Binder variants against a TlpA family disulfide reductase

A tryptophan sits just ahead of the paired cysteines in a TlpA family protein disulfide reductase from Calditrichota. That protein is our target, and the binder is a helical miniprotein of 74 residues.

Target sequence: MKARLILILLLTCWYFLGPAANSFADWVGTPAPDFSLKTIGNQTQIALKDYRGKAVLLDFWASWCGPCKASLPQLQKLEAEYPGLKVLAVSIDDERKNALEFMKRLNLDLTALYDENKKVAETYRVEAMPSALLIDRQGVVRYTLSGYSEKRLQELKTEIEKLTKNH

Starting binder: SIRERMERFLLQNFASPKDVRFFIRMLKNSGEDGNSDEKLKEYARDFILEKTGSEEVVQAFLREWDAYMKIFDQ

Modelled complex:
Amino acid sequence: MKARLILILLLTCWYFLGPAANSFADWVGTPAPDFSLKTIGNQTQIALKDYRGKAVLLDFWASWCGPCKASLPQLQKLEAEYPGLKVLAVSIDDERKNALEFMKRLNLDLTALYDENKKVAETYRVEAMPSALLIDRQGVVRYTLSGYSEKRLQELKTEIEKLTKNH
Amino acid sequence: SIRERMERFLLQNFASPKDVRFFIRMLKNSGEDGNSDEKLKEYARDFILEKTGSEEVVQAFLREWDAYMKIFDQ
């Protein structure tokens, strides 16, 4: 009897605390989880850790994501504007060819990676599209962004400048 | 409720509960960004077609559009 009551109390306590502990914004100030994925086109293996020494904008997208049609071209412009920035655009499409066709249709030259089993997106707790993390030169998350708006883009640009203008 | 009816419809037609969450959050966030009703319908159509391959599912969703979008006015 006491053990069942204690278990019930623990489960109810966990319920009220759980959602707040796992938000996407909680990445800020923590090391970005490492991963290795293949590029969509030529299937070259790319690891996040290969980009230590650069600021990395890690973006999650899919071809079925209407707002991603607006955001991805802007991320390409940011990469061109800030030489110390690398954009890694991770697709969670069910089929790699759909991601490839989307990139081609938008004339995008970003480094596009394919998360075939969606495990990287799961590790990063991606629950909306687009979602992005700005990672500093030491691999620490400094800013997160969910969705797309002009205000969010301007905030992102400010944060990129903090990470790239010093080196 | 209208929310429960929308979620049930989407769950019946999408292969994954994660896709239902992505869909709902996409429409919510895009509405908050000031996109037109026509743009939101385009986003919904493209998503539903990609996940179901069915114009019939698109039209069934769009028939209830006005009711569904009131969920996001909250």

The binder's second and third helices face this tryptophan, W64, and its surroundings. Each step makes replacements in the template, the best design so far, and only a variant that outranks it takes its place. Every structure and outcome here is computed rather than measured in an assay.

The first step is E50S, in helix 3. The glutamate touches target W64 and hydrogen bonds to N98, close to the acidic D93. The complex bearing E50S is predicted to be tighter, and this variant becomes the template. Serine still touches W64, so easing the repulsion between negative charges probably outweighs the lost hydrogen bond.

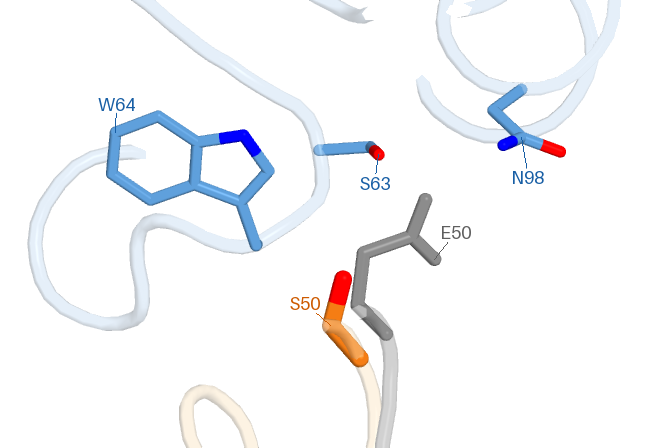
E50S beside target S63, W64 and N98, with the old side chain gray, the new one orange and target residues blue. Each close-up shows one of several predicted models, with close polar atoms joined by dashes; some don't hold up in repeat predictions, and the text doesn't count them.

Next comes F22V, in helix 2, where the phenylalanine rests against target W64, I92 and the loop from V126 to M129. Set against the template, its predicted binding is far worse. Valine reaches only W64, while binder R21 meets target F16, outside the site. In this setting, the smaller side chain apparently cannot hold the loop.

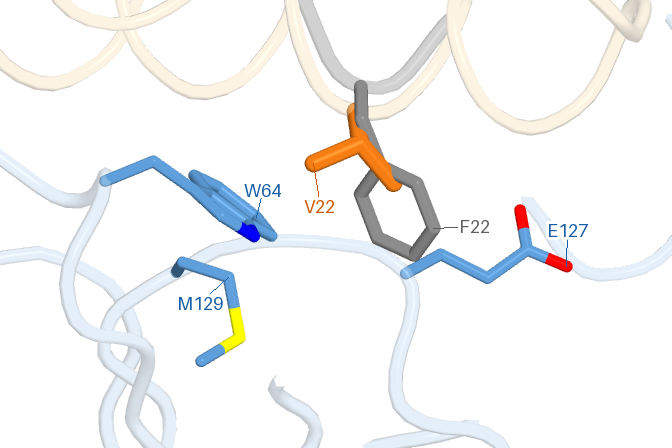
F22V near target W64, E127 and M129, with the old binder laid onto the new pose.

K18L+R25G+G31K also alters helix 2. K18 and G31 have no steady partners, while R25 touches target A128 and forms a salt bridge with E127. With these replacements, the modelled interaction is greatly reinforced, and all three carry forward. The binder shifts: L18 meets target K118 and E122, G25 only grazes the loop, and M26 gains target W64, C65 and M129. Removing the arginine may let the helix settle differently, though no single replacement can be credited.

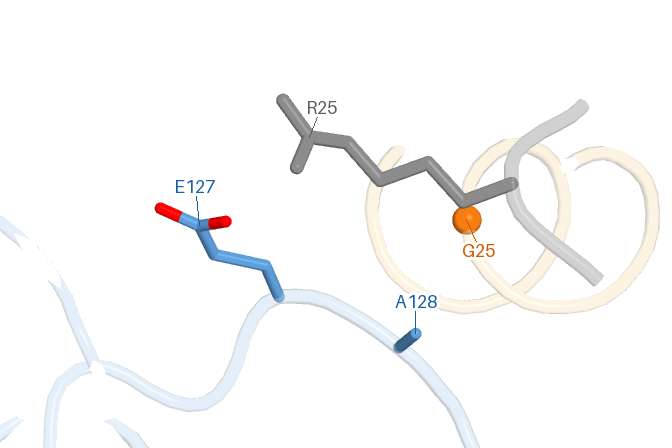
R25G beside target E127 and A128.

M26A+D33Q replaces the methionine lying against target W64, C65, P67 and M129, and an aspartate that touches target S149 and pairs with R152. The change seems to hurt predicted binding badly. Alanine keeps only M129 and glutamine only S149, so lost nonpolar contact and the missing salt bridge could both contribute.

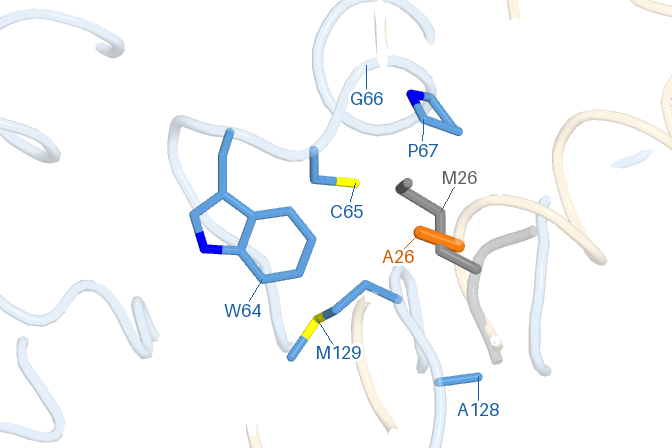
M26A among target W64, C65, P67 and M129.

In F22R+D46W, the outgoing phenylalanine touches target W64, I92, V126, E127 and M129, and the helix 3 aspartate pairs with target K69. The computed verdict is detrimental. W46 reaches target W64 and the S63 backbone, but R22 loses V126 and M129, and binder L18 leaves its partners. A charge may be a poor match for this largely nonpolar patch.

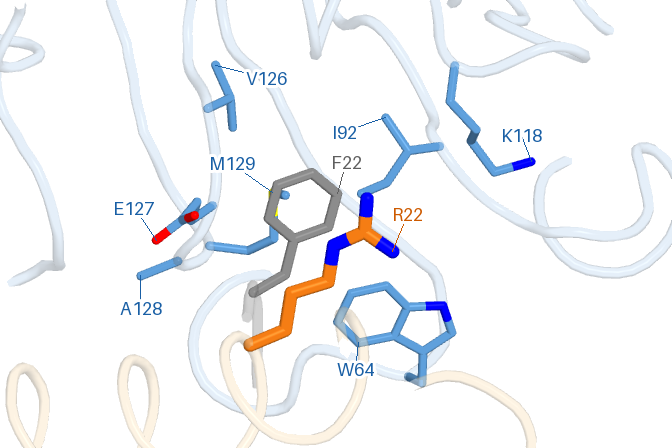
F22R with target W64, I92, V126, E127 and M129.

F23L+M26W changes two residues that touch target W64, with M26 also reaching C65, P67 and M129. Following these replacements, predicted binding is sharply reduced. The binder cannot be placed reliably, so there are no contacts to interpret, and crowding by the new tryptophan is only a guess.

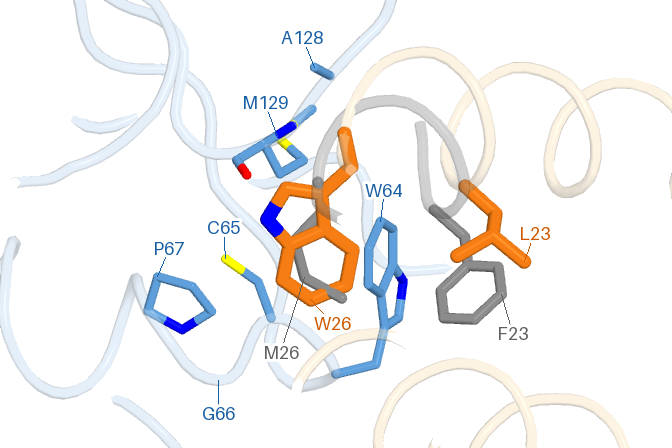
F23L+M26W near target W64, C65, P67 and M129.

F22T returns to the ring between target W64, I92 and the V126 to M129 loop. The modelled complex is likely no different in strength from the template's, so F22 stays. Threonine touches only target A128 and M129, which suggests that this template does not need a large side chain here.

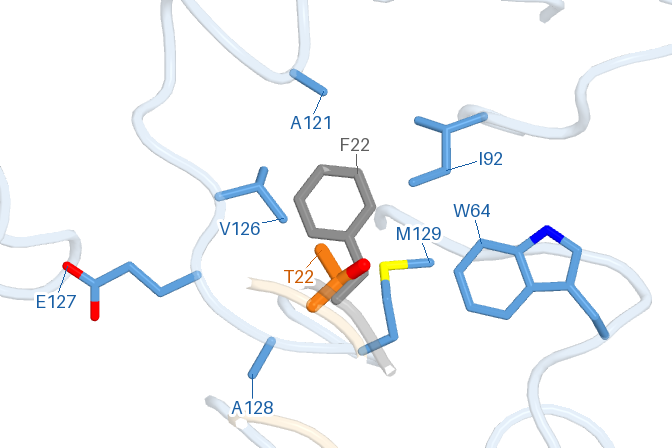
F22T with target W64, I92, A128 and M129.

F23M+Y43M removes two aromatic rings, F23 against target W64 and Y43, in helix 3, against target G66 and P67. This variant's predicted binding is judged worse. M23 keeps W64, but M43 holds only P67, and the salt bridge from binder D46 to target K69 disappears. A flexible chain may cover the glycine and proline less well than a flat ring.

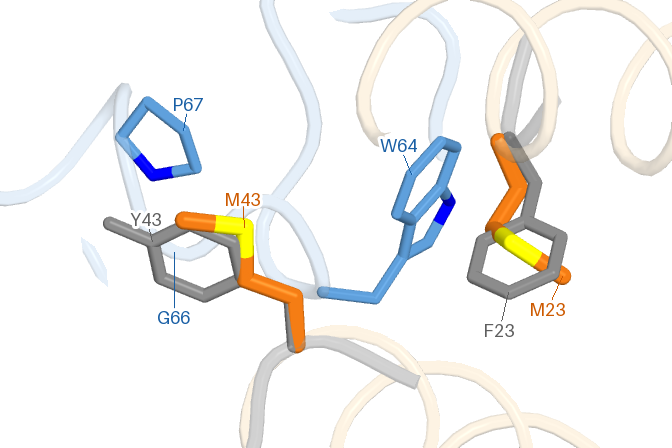
F23M+Y43M beside target W64, G66 and P67.

Y43H changes only that tyrosine over target G66 and P67. The computed interaction is severely undermined. Histidine touches both residues, so the local contacts do not explain the drop. Elsewhere, binder M26 loses target W64 and C65, hinting that a smaller, more polar ring seats the binder differently.

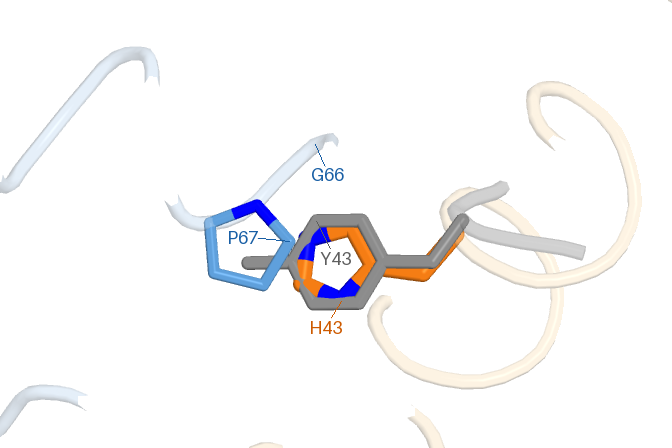
Y43H against target G66 and P67.

F14G+F22V replaces a loop phenylalanine with no steady target contact, along with the one facing target W64, I92 and the V126 to M129 loop. The change seems to help predicted binding, and both replacements join the template. G14 has no steady partner either, but valine now touches W64 and the whole stretch from V126 to M129. The same valine fared far worse earlier. The intervening shift in pose may now accommodate it, or F14G may be responsible.

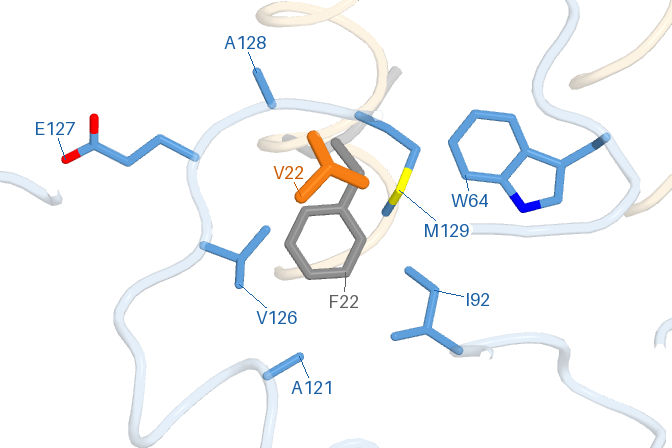
F22V with target W64, I92 and V126 to M129.

G25L+S30L enlarges two residues that only brush the target, G25 at E127 and A128, and S30 at P67. The prediction comes out unfavorable. Both leucines make fuller contact with those neighbors, but binder R21 loses its packing against target E127, and M26 loses target C65. The added bulk may prop the helix away.

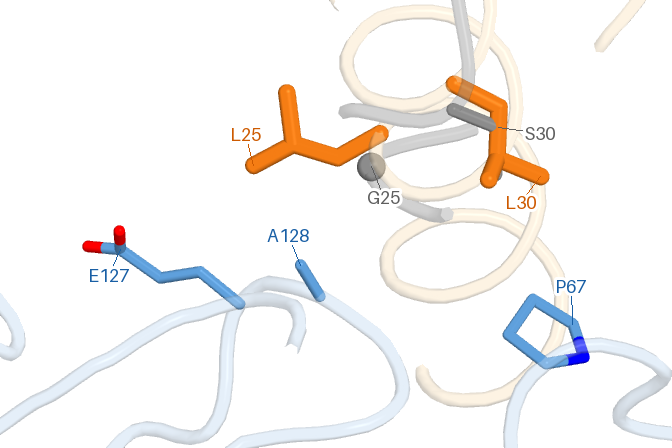
G25L+S30L beside target P67, E127 and A128.

In S16Q+V22A+F47I, the original loop serine grazes target K118, V22 spans target W64 and V126 to M129, and F47 leans on W64. Expected binding is essentially unaltered, and the template stands. Q16 meets K118 and I47 keeps W64. A22 touches just A128 and M129, but a backbone hydrogen bond with M129 may offset its smaller surface.

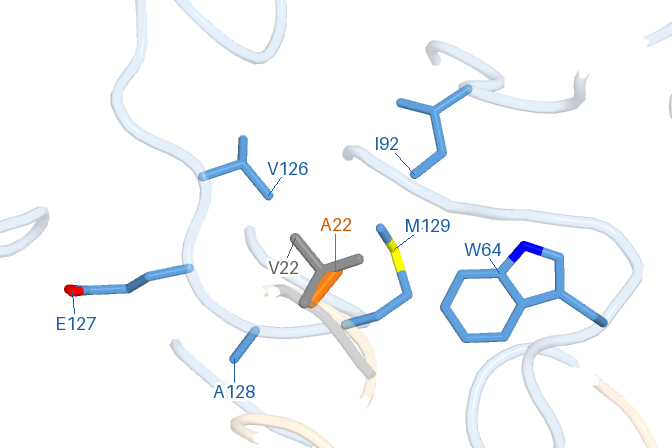
V22A near target W64, A128 and M129.

V22K+D33L replaces the same valine and the aspartate paired with target R152. The resulting complex is predicted to be looser. K22 forms a salt bridge with target E122 but leaves W64, and L33 trades its charge pairing for contact with target G147, Y148 and R152. Either the lost pairing or a charge amid nonpolar residues could be the cost.

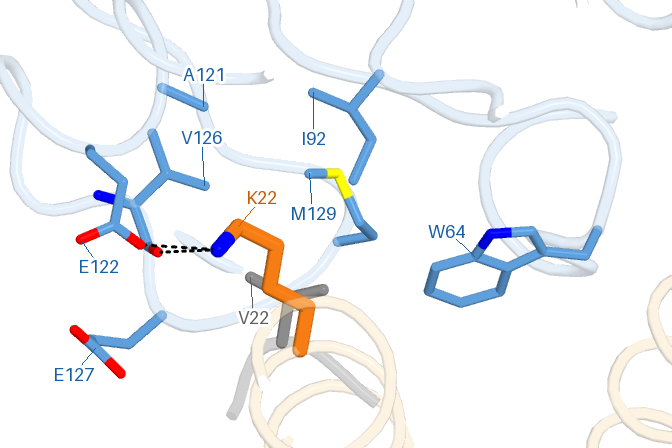
V22K among target W64, I92, E122, V126 and M129.

R21E+N29Q is next. R21 pairs with target E122, hydrogen bonds to the V126 backbone and touches E127, while N29 skims target A128, S146 and G147. Predicted binding is judged equivalent. E21 sits against the like-charged E127, while Q29 touches S146 and hydrogen bonds to target R152. Gains may cancel losses, or the arginine's bonds may contribute little.

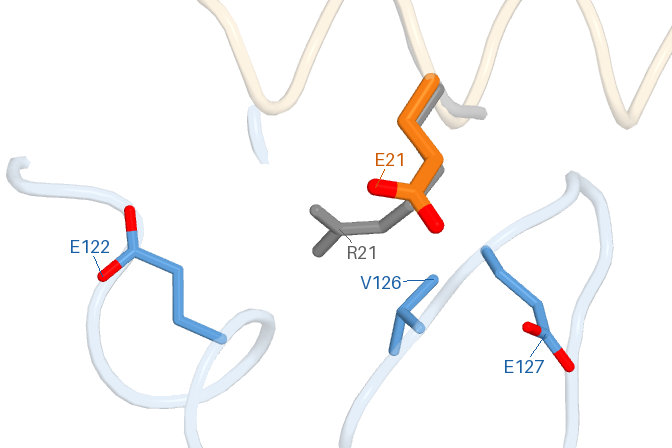
R21E beside target E122, V126 and E127.

M26H+D33K+K39E changes the methionine against target W64, C65, P67 and M129, the aspartate paired with target R152, and a lysine with no steady partner. The modelled interaction is weakened. H26 keeps W64 and P67 and hydrogen bonds to the M129 backbone but loses C65, and neither K33 nor E39 engages steadily. Polarity at 26 and the broken salt bridge are both plausible causes.

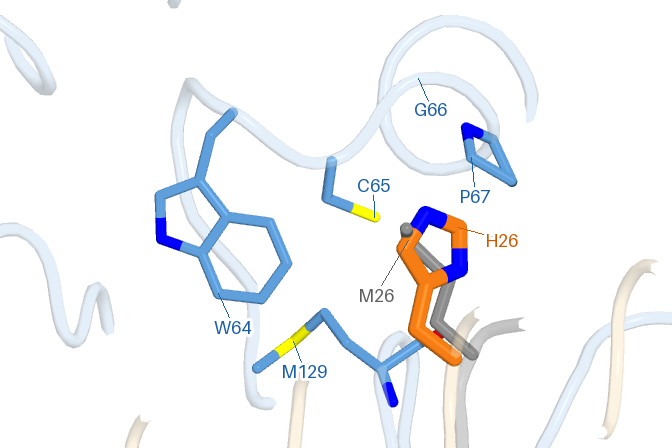
M26H with target W64, C65, P67 and M129.

F23W+M26L+S50Y replaces three residues that all touch target W64. The change seems to do little to predicted binding and is not kept. W23 stays on W64, L26 holds target C65, P67 and M129, and Y50 touches target W64, D94 and N98 while hydrogen bonding to D93 and the D94 backbone. Keeping 23 and 26 nonpolar may explain the tolerance.

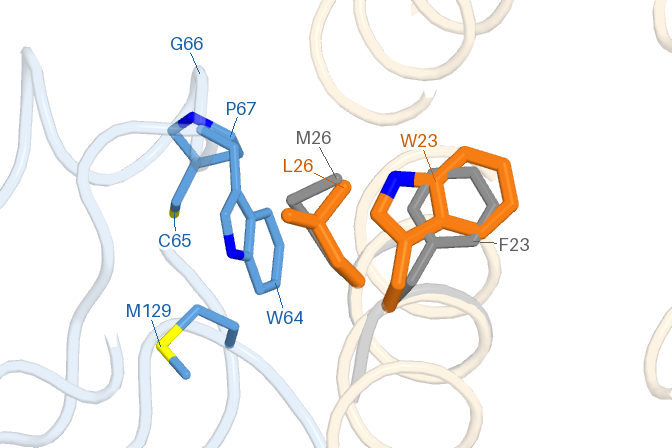
F23W+M26L near target W64, C65, P67 and M129.

V22K+F47I changes two neighbors of target W64, with the valine also lining the V126 to M129 loop. The computed verdict is strongly detrimental. Both new residues keep those contacts, but binder L18 loses target E122, D19 its salt bridge to target K118, and R21 its hydrogen bond to target V126. Since F47I appeared in a neutral variant, lysine is the likelier cause, though it is never tested alone.

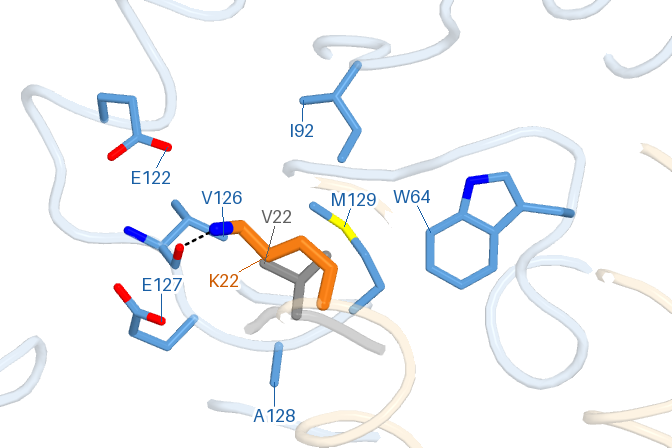
V22K with target W64, E122 and V126 to M129.

The best design overall carries F14G+K18L+F22V+R25G+G31K+E50S. It has a confidently modelled interface and is predicted to bind far better than the start.

Final binder: SIRERMERFLLQNGASPLDVRVFIGMLKNSKEDGNSDEKLKEYARDFILSKTGSEEVVQAFLREWDAYMKIFDQ

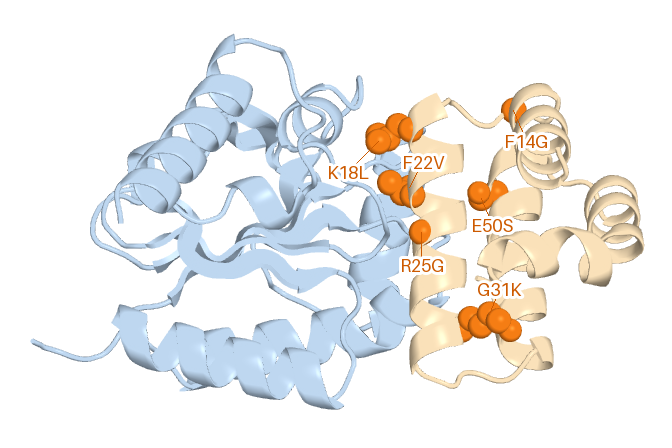
The final complex, with the target pale blue, the binder pale orange and side chains that differ from the start as orange spheres.

The predictions favor a binder that surrounds target W64 with nonpolar side chains at 22, 23, 26 and 47. Position 26 suits methionine, with leucine apparently tolerated, and 43 favors tyrosine over target G66 and P67. Position 22 does best uncharged, with its acceptable size depending on the rest of the binder. Around this core, the predictions favor a neutral residue at 50 and, on evidence from combined replacements, leucine at 18, glycine at 25 and aspartate at 33 facing target R152.

They disfavor an acid at 50 beside target D93 and histidine at 43. Less certainly, because other replacements came along, they also disfavor a positive charge at 22, added bulk at 25 and 30, and a tiny, polar or very large side chain at 26.